The target was an XkdX family protein from Bacillus, or possibly one domain of it. Its binding site was a mostly helical surface on which aromatic and aliphatic side chains lay among charged ones.

Target sequence: MEWFKCIQYCYSWKAYNDEDVAKYVELGKITDIQYKEITGKEYPFPSDVPSGETDEPAGVELNKEG

Starting minibinder, 82 residues: LPKAKTPEEAVEAFKSMSPDEIRAALKRMLAKDVPDSPKTRKIIDSLAEKLLKLILRFLKSGDRSPEVLEFKYILYSLIAAQ

Predicted starting complex, target first:
């Protein structure tokens, strides 16, 4: 959880944008769920369209590709 | 790197490091358990520079708000765990 709080501060201060937070998901420091908790947005997986179901409200799903 | 027991110790530890030392420590921390590739190296470099600039800004300003102190403490603790 250490990375989550650190990144959350950087985002709130506008030192990070959505892309910066996404980089931490790509590095494996946070999850796509934590990305959403920080940014309020769905993680932009490399796969083109939502295909899996998560517990997300907008009726759009994103899959994480490994 | 020695661990910090308080946010104030983390601030003093950062102050004792050169910007180059901080950058290198940030890169090592970011690279931990990350597959090495041209892509991941670019990501690590980019994030390390942003963190470094933020750390230096807060050190120069002397900002002691709880949020900034916690940020420095968490970040130094991650670096020292290497």
């Amino acid at each position: 959880m250490e990375w989550f709080k650190c990144i959350q501060y950087c985002y709130s201060w506008k030192a990070y944008n959505d892309e910066d937070v996404a980089k931490y998901v790509e590095l494996g420091k946070i999850t796509d769920i934590q990305y959403k908790e920080i940014t309020g947005k769905e993680y932009p997986f490399p796969s083109d369209v939502p295909s899996g179901e998560t517990d997300e409200p907008a009726g759009v799903e994103l899959n994480k590709e490994g | 790197l020695p661990k910090a027991k308080t946010p104030e110790e983390a601030v003093e530890a950062f102050k004792s490091m050169s910007p180059d030392e901080i950058r290198a420590a940030l890169k090592r921390m970011l690279a931990k358990d990350v597959p090495d590739s041209p892509k991941t190296r670019k990501i690590i470099d980019s994030l390390a520079e942003k963190l470094l600039k933020l750390i230096l800004r807060f050190l120069k300003s002397g900002d002691r708000s709880p949020e900034v102190l916690e940020f420095k403490y968490i970040l130094y603790s991650l670096i020292a765990a290497q």

The binder met this site through helices 2, 3 and 4 and the loop after helix 2. Helix 3 ran along target Y16, D20, K23, Y24, E26 and L27, while helix 4 faced the target's stretch from E2 to W13. All structures and binding effects were model predictions, and experiments might show something different. Each design was compared with its parent, the best binder up to that point, and mutations always refer to the binder.

The first design was K39Y/V68I/L75V. In helix 3, K39 had formed a salt bridge with target E26; in helix 4, V68 had rested on target W13 and L75 had grazed C6. Predicted binding was essentially unchanged, so the starting sequence remained the parent. Y39 lay against target E26 and hydrogen-bonded to it, perhaps compensating for the salt bridge, and the two conservative replacements kept the old contacts.

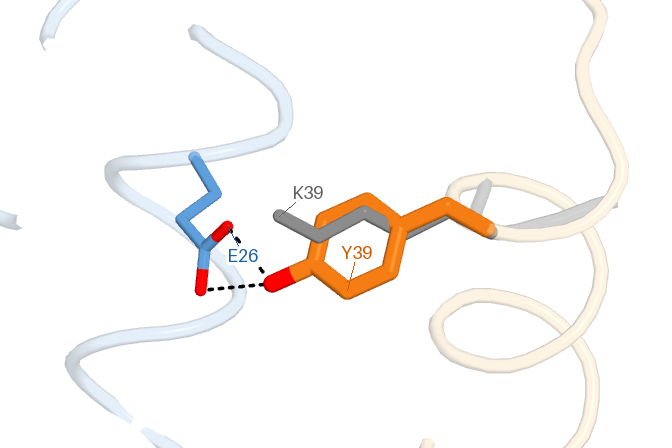
K39Y beside target E26, with the old side chain in gray, the new one in orange and the target in blue. Here and below, any dashes link polar atoms that lie close in one sampled model; a bond that most other predictions lack is treated as absent in the text.

V34A shortened a loop residue that had leaned on target L27. It performed about as well as the parent in silico and was not kept. A34 hardly reached L27, but binder L30 now did, which may have offset the loss.

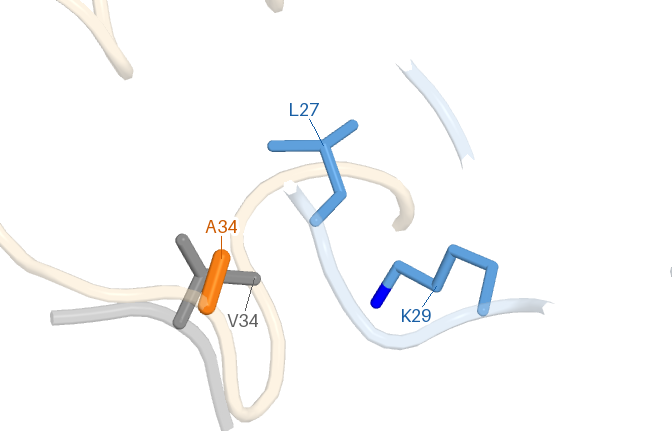
V34A with target L27 and K29.

K32S/K39R/L75A changed the loop lysine that had a backbone hydrogen bond to target K29, the lysine paired with target E26, and the leucine near target C6. The combination outperformed the parent in silico and replaced it. S32 kept the backbone bond, R39 kept the salt bridge, and A75 had no lasting contact. Binder L47 gained a backbone hydrogen bond to target Y16 as L51 left that ring, and binder E67 and I74 reached target W13 and C6, respectively. A smaller residue at 75 may have let helix 4 settle closer, though no mutation was isolated.

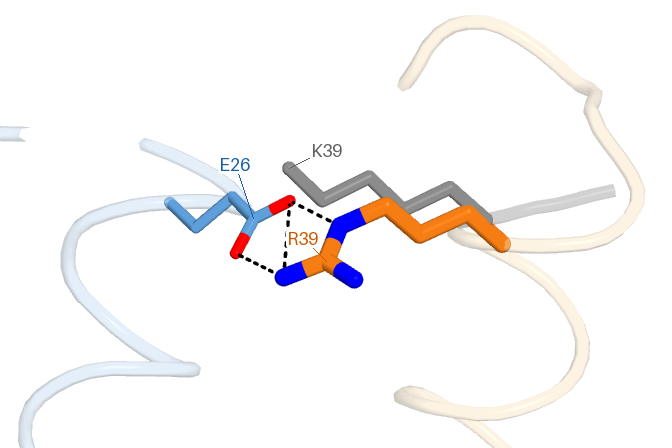
K39R beside target E26.

In R39K/L51K/L78A, the old arginine had paired with target E26, L51 in helix 3 had covered target W3 and C6, and L78 in helix 4 had touched target M1, E2, W3 and C6. The mutations were predicted to weaken binding greatly. K39 retained the salt bridge, K51 touched target C6 and hydrogen-bonded to Y24, and A78 made no consistent contact. Placing a charge in the largely nonpolar surroundings of position 51 was a plausible cost.

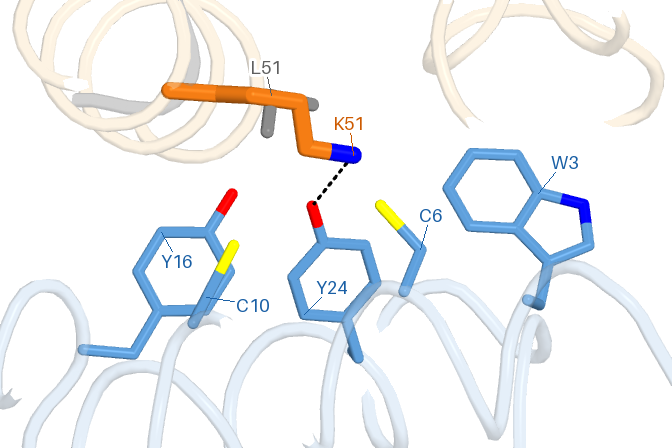
L51K among target W3, C6, C10, Y16 and Y24.

R39H/L78A again changed the partner of target E26 and the leucine over the target's N-terminal end, this time leaving L51 alone. It was superior by the score and became the parent. H39 sat against target E26 with a hydrogen bond, A78 touched only target W3, and binder L51 regained target Y16, while some packing on target C6, C10 and W13 disappeared. These contacts did not clearly explain the gain, but the tolerance of L78A here pointed to L51K as the previous design's main liability.

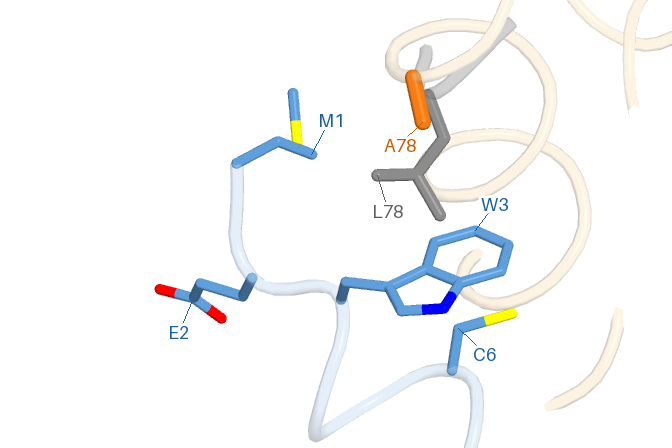
L78A with target M1, E2, W3 and C6.

F71L/I74A/A75G made three helix 4 residues smaller. F71 had nestled among target C6, Y9, C10 and W13, I74 had met target K5, and A75 had skimmed target W3 and C6. By the model, this design was much less likely to bind. L71 held only target C10 and W13, and neither A74 nor G75 stayed in contact. The helix probably lost too much nonpolar surface, and glycine may also have loosened it.

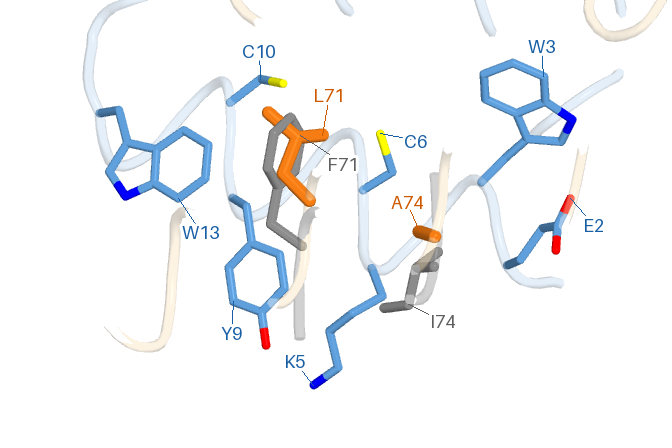
F71L and I74A with target E2, W3, K5, C6, Y9, C10 and W13.

Next came H39D/L47I/V68I. H39 had bonded to target E26 and V68 had touched target W13. L47, in helix 3, had lain among target Y16, D20, K23 and Y24, with a backbone hydrogen bond to Y16. The design underperformed the parent by a wide margin in silico. D39 disengaged from target E26, as might be expected of like charges, and I47 reached only target K23 and Y24. I68 kept its contact, so repulsion at 39 and poorer filling at 47 were the likelier causes.

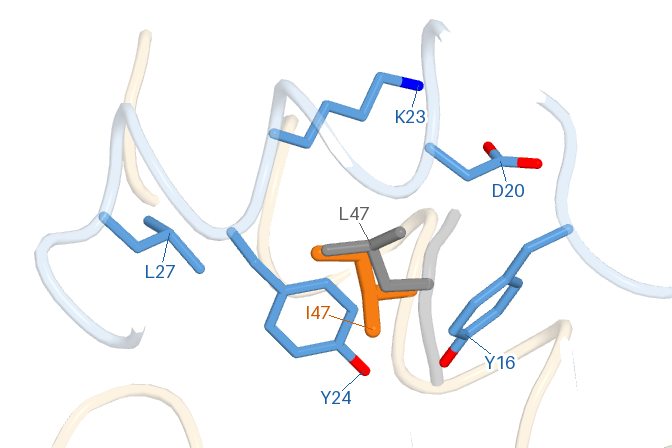
L47I among target Y16, D20, K23, Y24 and L27.

S32Q/L47Y/E67M replaced the same leucine, along with the serine bonded to target K29 and a helix 4 glutamate that had rested on target Y9. Together they were predicted to destabilize the complex severely. Q32 kept the backbone bond, Y47 kept leucine's neighbors but hydrogen-bonded to target D20 instead of Y16, and M67 touched target Y9 and W13. Binder K50 and L51 lost their packing on target D20 and W3, respectively. The fit may have been disturbed, but the contacts singled out no one mutation.

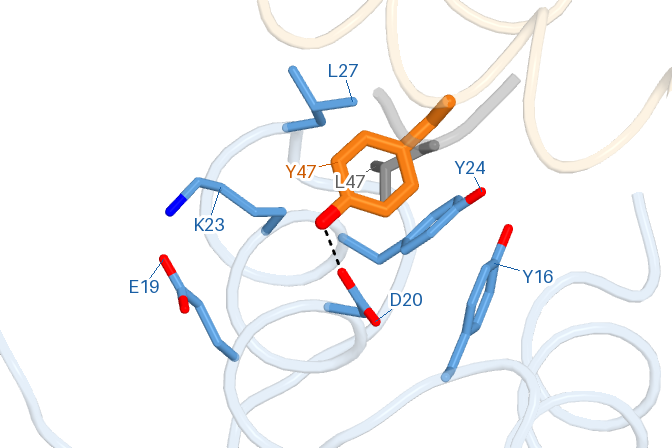
L47Y with target Y16, E19, D20, K23, Y24 and L27.

L47S alone put a small polar residue where leucine had spanned target Y16, D20, K23 and Y24. It was far inferior to the parent by the score. Serine touched only Y24, and binder T40 and F71 slipped off target L27 and Y9. This suggested that position 47 needed enough nonpolar bulk to cover that part of the site.

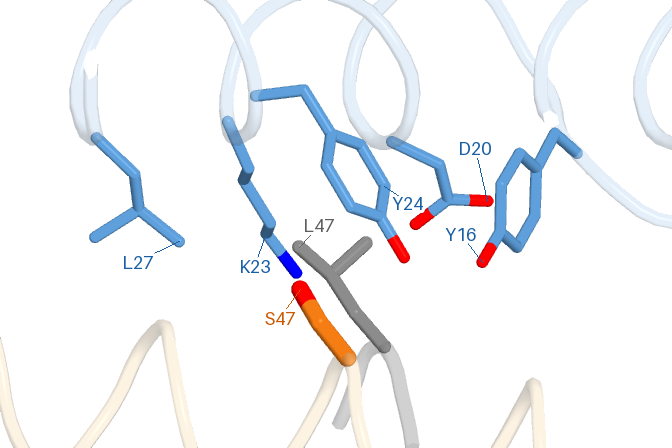
L47S among target Y16, D20, K23, Y24 and L27.

I43K altered a helix 3 residue that had lain on target K23 and L27. The model found it about as likely to bind as the parent, which was retained. K43 preserved that packing and formed a salt bridge with target E26, while binder H39 lost its hydrogen bond to the same glutamate. One polar interaction seemed simply to have replaced another.

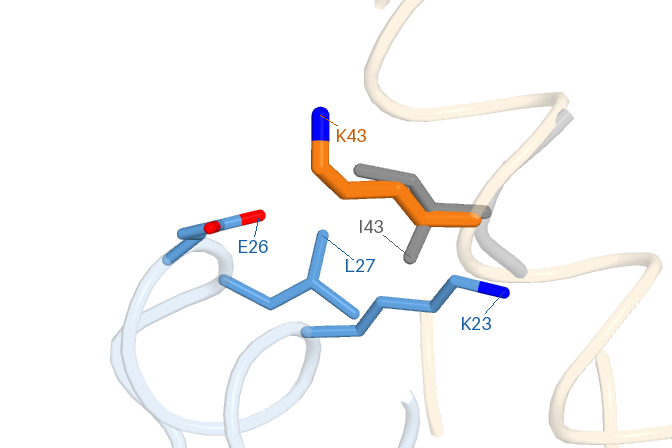
I43K with target K23, E26 and L27.

In L51F/F58M/A78L, the helix 3 residues L51 and F58 had touched the target at W3 and Y16 and at W13, respectively, and A78 had touched target W3. This design underperformed in silico. F51 met target W3, C6 and C10, M58 stayed on target W13, and L78 spread over target E2, W3 and C6. However, binder F71 lost target C6 and binder T40 lost target L27, so the added bulk may have displaced existing packing.

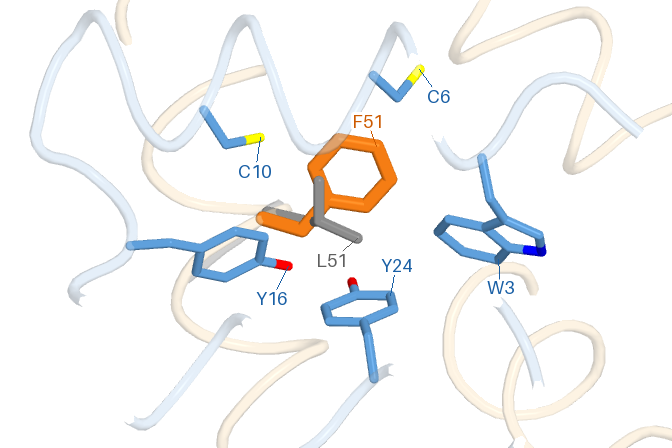
L51F among target W3, C6, C10, Y16 and Y24.

L47W placed tryptophan where leucine had contacted target Y16, D20, K23 and Y24. It was predicted to strengthen binding and was carried forward. W47 covered target Y16, K23 and Y24, extended to L27 and K29, and hydrogen-bonded to the backbone of D20. Binder L54, I74 and A75 gained packing, although M29, I44 and L51 each gave up an interaction. The indole probably suited this spot by combining a broad nonpolar face with an NH donor, reaching target residues that tyrosine had not.

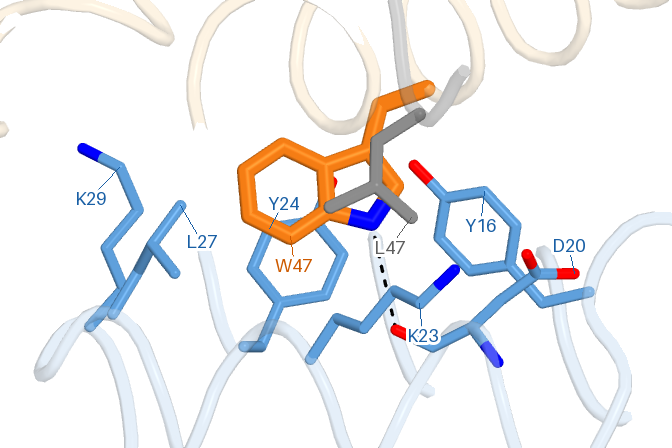
L47W with target Y16, D20, K23, Y24, L27 and K29.

E67V/V68L/I74K changed the face of helix 4, where E67 had met target Y9, V68 had met target W13, and I74 had lain across target E2, K5 and C6. By the model, binding became far less likely. The binder could not be placed reliably on the target, so no new contacts were available to explain why.

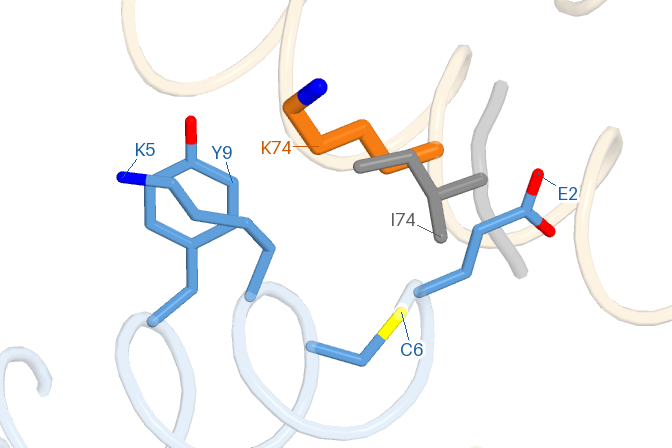
I74K with target E2, K5, C6 and Y9.

E67Y/F71Y substituted tyrosines for the glutamate on target Y9 and the phenylalanine among target C6, Y9, C10 and W13. The pair heavily underperformed the parent in silico, and the geometry of the complex was uncertain. Burying a hydroxyl at 71 might have been costly, but that could not be separated from the change at 67.

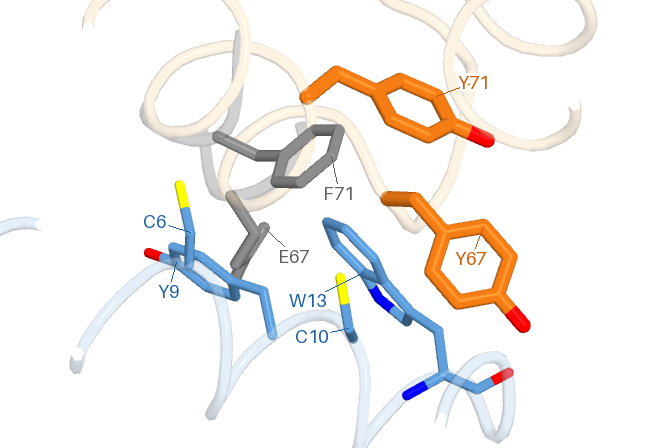
F71Y and E67Y overlaid on the parent's pose, with target C6, Y9, C10 and W13.

E67Y then appeared by itself, changing only the glutamate beside target Y9. It was predicted to weaken binding sharply, so F71Y was not needed for a large loss. Y67 still lay against Y9, and binder A75 lost its packing on target W3. So small a change in contacts did not account for the size of the effect.

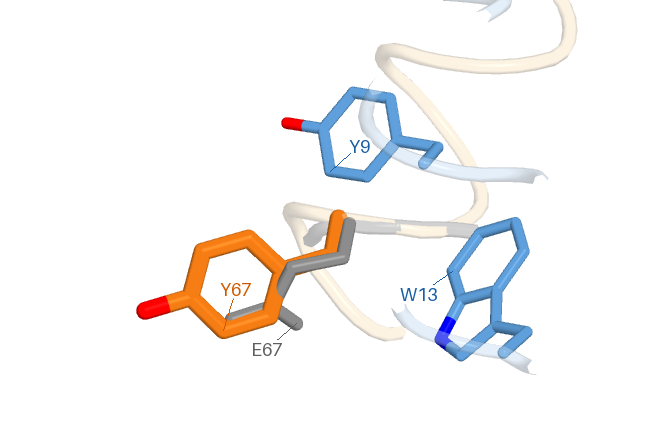
E67Y with target Y9 and W13.

L51Q/A75S introduced polar side chains at two positions that had both touched target W3. By the score, the result was much inferior to the parent. Q51 still contacted W3, whereas S75 only brushed target W3 and C6. Polar groups pay a price for leaving water, and the surface around this tryptophan probably offered little in return, consistent with the earlier design containing K51.

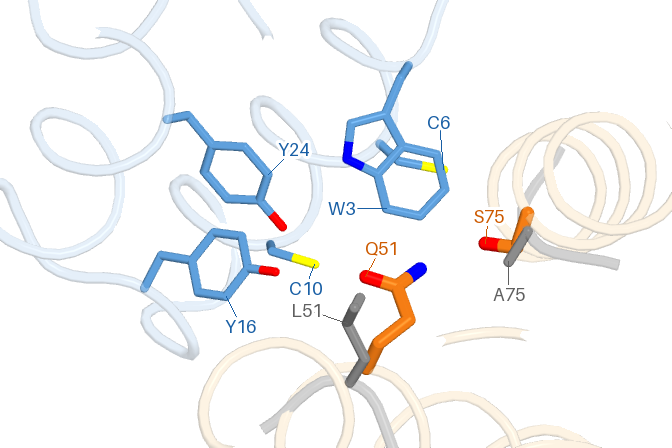
L51Q and A75S with target W3, C6, C10, Y16 and Y24.

I43R/I74F enlarged two isoleucines, the first of which had sat on target K23 and L27 and the second on target E2, K5 and C6. A large destabilization of the complex was predicted. R43 paired with target E26 but left L27, and F74 kept isoleucine's partners. Binder H39 lost its hydrogen bond, and binder W47 and L54 came off target K29 and W13. Either larger side chain could have shifted the helices, and again a salt bridge from 43 came at the expense of the bond from 39.

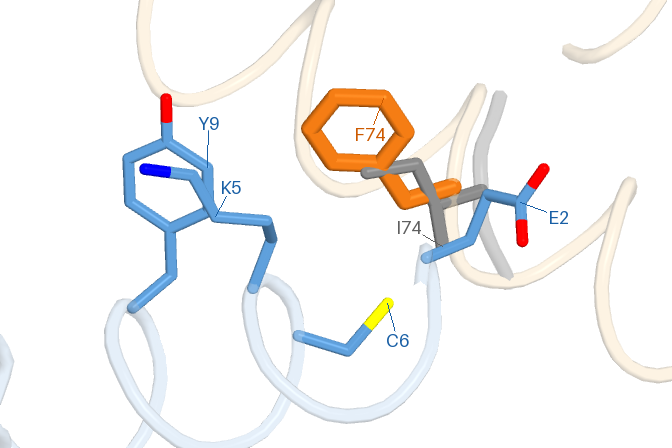
I74F with target E2, K5, C6 and Y9.

F58V/E67D/E70D shortened the phenylalanine on target W13 and two helix 4 glutamates on target Y9, of which E70 also hydrogen-bonded to that tyrosine. The design greatly underperformed in silico. Both aspartates preserved the contacts with Y9, but V58 scarcely reached W13, and binder W47 lost its packing on target Y16, L27 and K29. Less coverage at one end of the interface may have changed how helix 3 sat farther along.

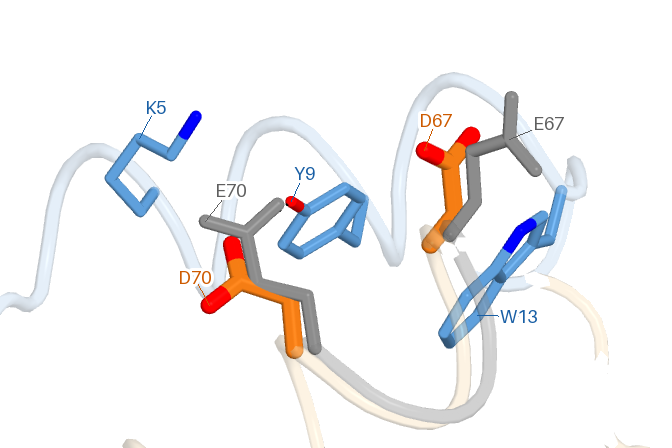
E70D and E67D with target K5, Y9 and W13.

E67V/A75Y replaced the glutamate next to target Y9 and the alanine against target W3. It was predicted to weaken binding substantially, and no dependable arrangement of the complex emerged. Tyrosine may have been too large for position 75, though every other design that replaced E67 had also fared poorly.

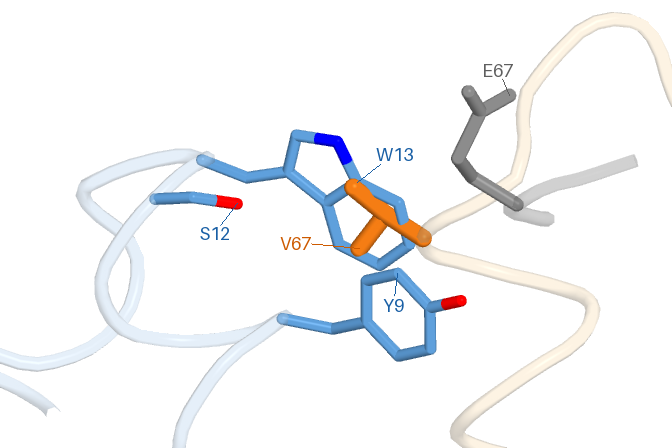
E67V overlaid on the parent's pose, with target Y9, S12 and W13.

The best design overall was the parent established by L47W, which carried K32S/K39H/L47W/L75A/L78A relative to the start. It far outperformed the starting binder in silico, and its interface was predicted with confidence.

Final sequence: LPKAKTPEEAVEAFKSMSPDEIRAALKRMLASDVPDSPHTRKIIDSWAEKLLKLILRFLKSGDRSPEVLEFKYIAYSAIAAQ

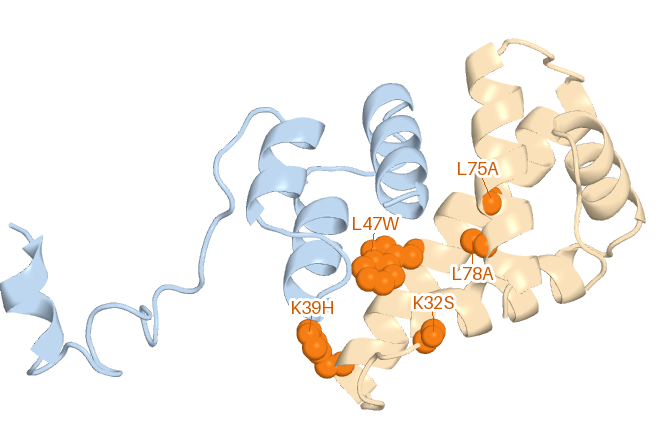
The whole final complex, with the target in pale blue, the binder in pale orange and side chains that differ from the start as orange spheres.

For this target, the predictions favored an interface built around two aromatic binder residues: W47, spread over target Y16, K23, Y24, L27 and K29 and bonded to the D20 backbone, and F71, seated among target C6, Y9, C10 and W13. The benefit of W47 was shown by a single mutation, whereas F71 was changed only in combinations. Nonpolar binder side chains completed the surface, with L51 on target W3, F58 on target W13, I74 near target C6, and small alanines at 75 and 78.

At the edges, the model favored a hydrogen-bonding or positive partner for target E26 at binder position 39, and glutamate at 67 beside target Y9, although the contacts left that preference unexplained. Alanine at 34 and lysine at 43 were tolerated without gain. The predictions argued most directly against serine at 47 and tyrosine at 67. On the weaker evidence of combined mutations, they also discouraged isoleucine or tyrosine at 47, an acid at 39, a polar or bulkier residue at 51, a large one at 75, and trimming the side chains that covered the target from C6 to W13.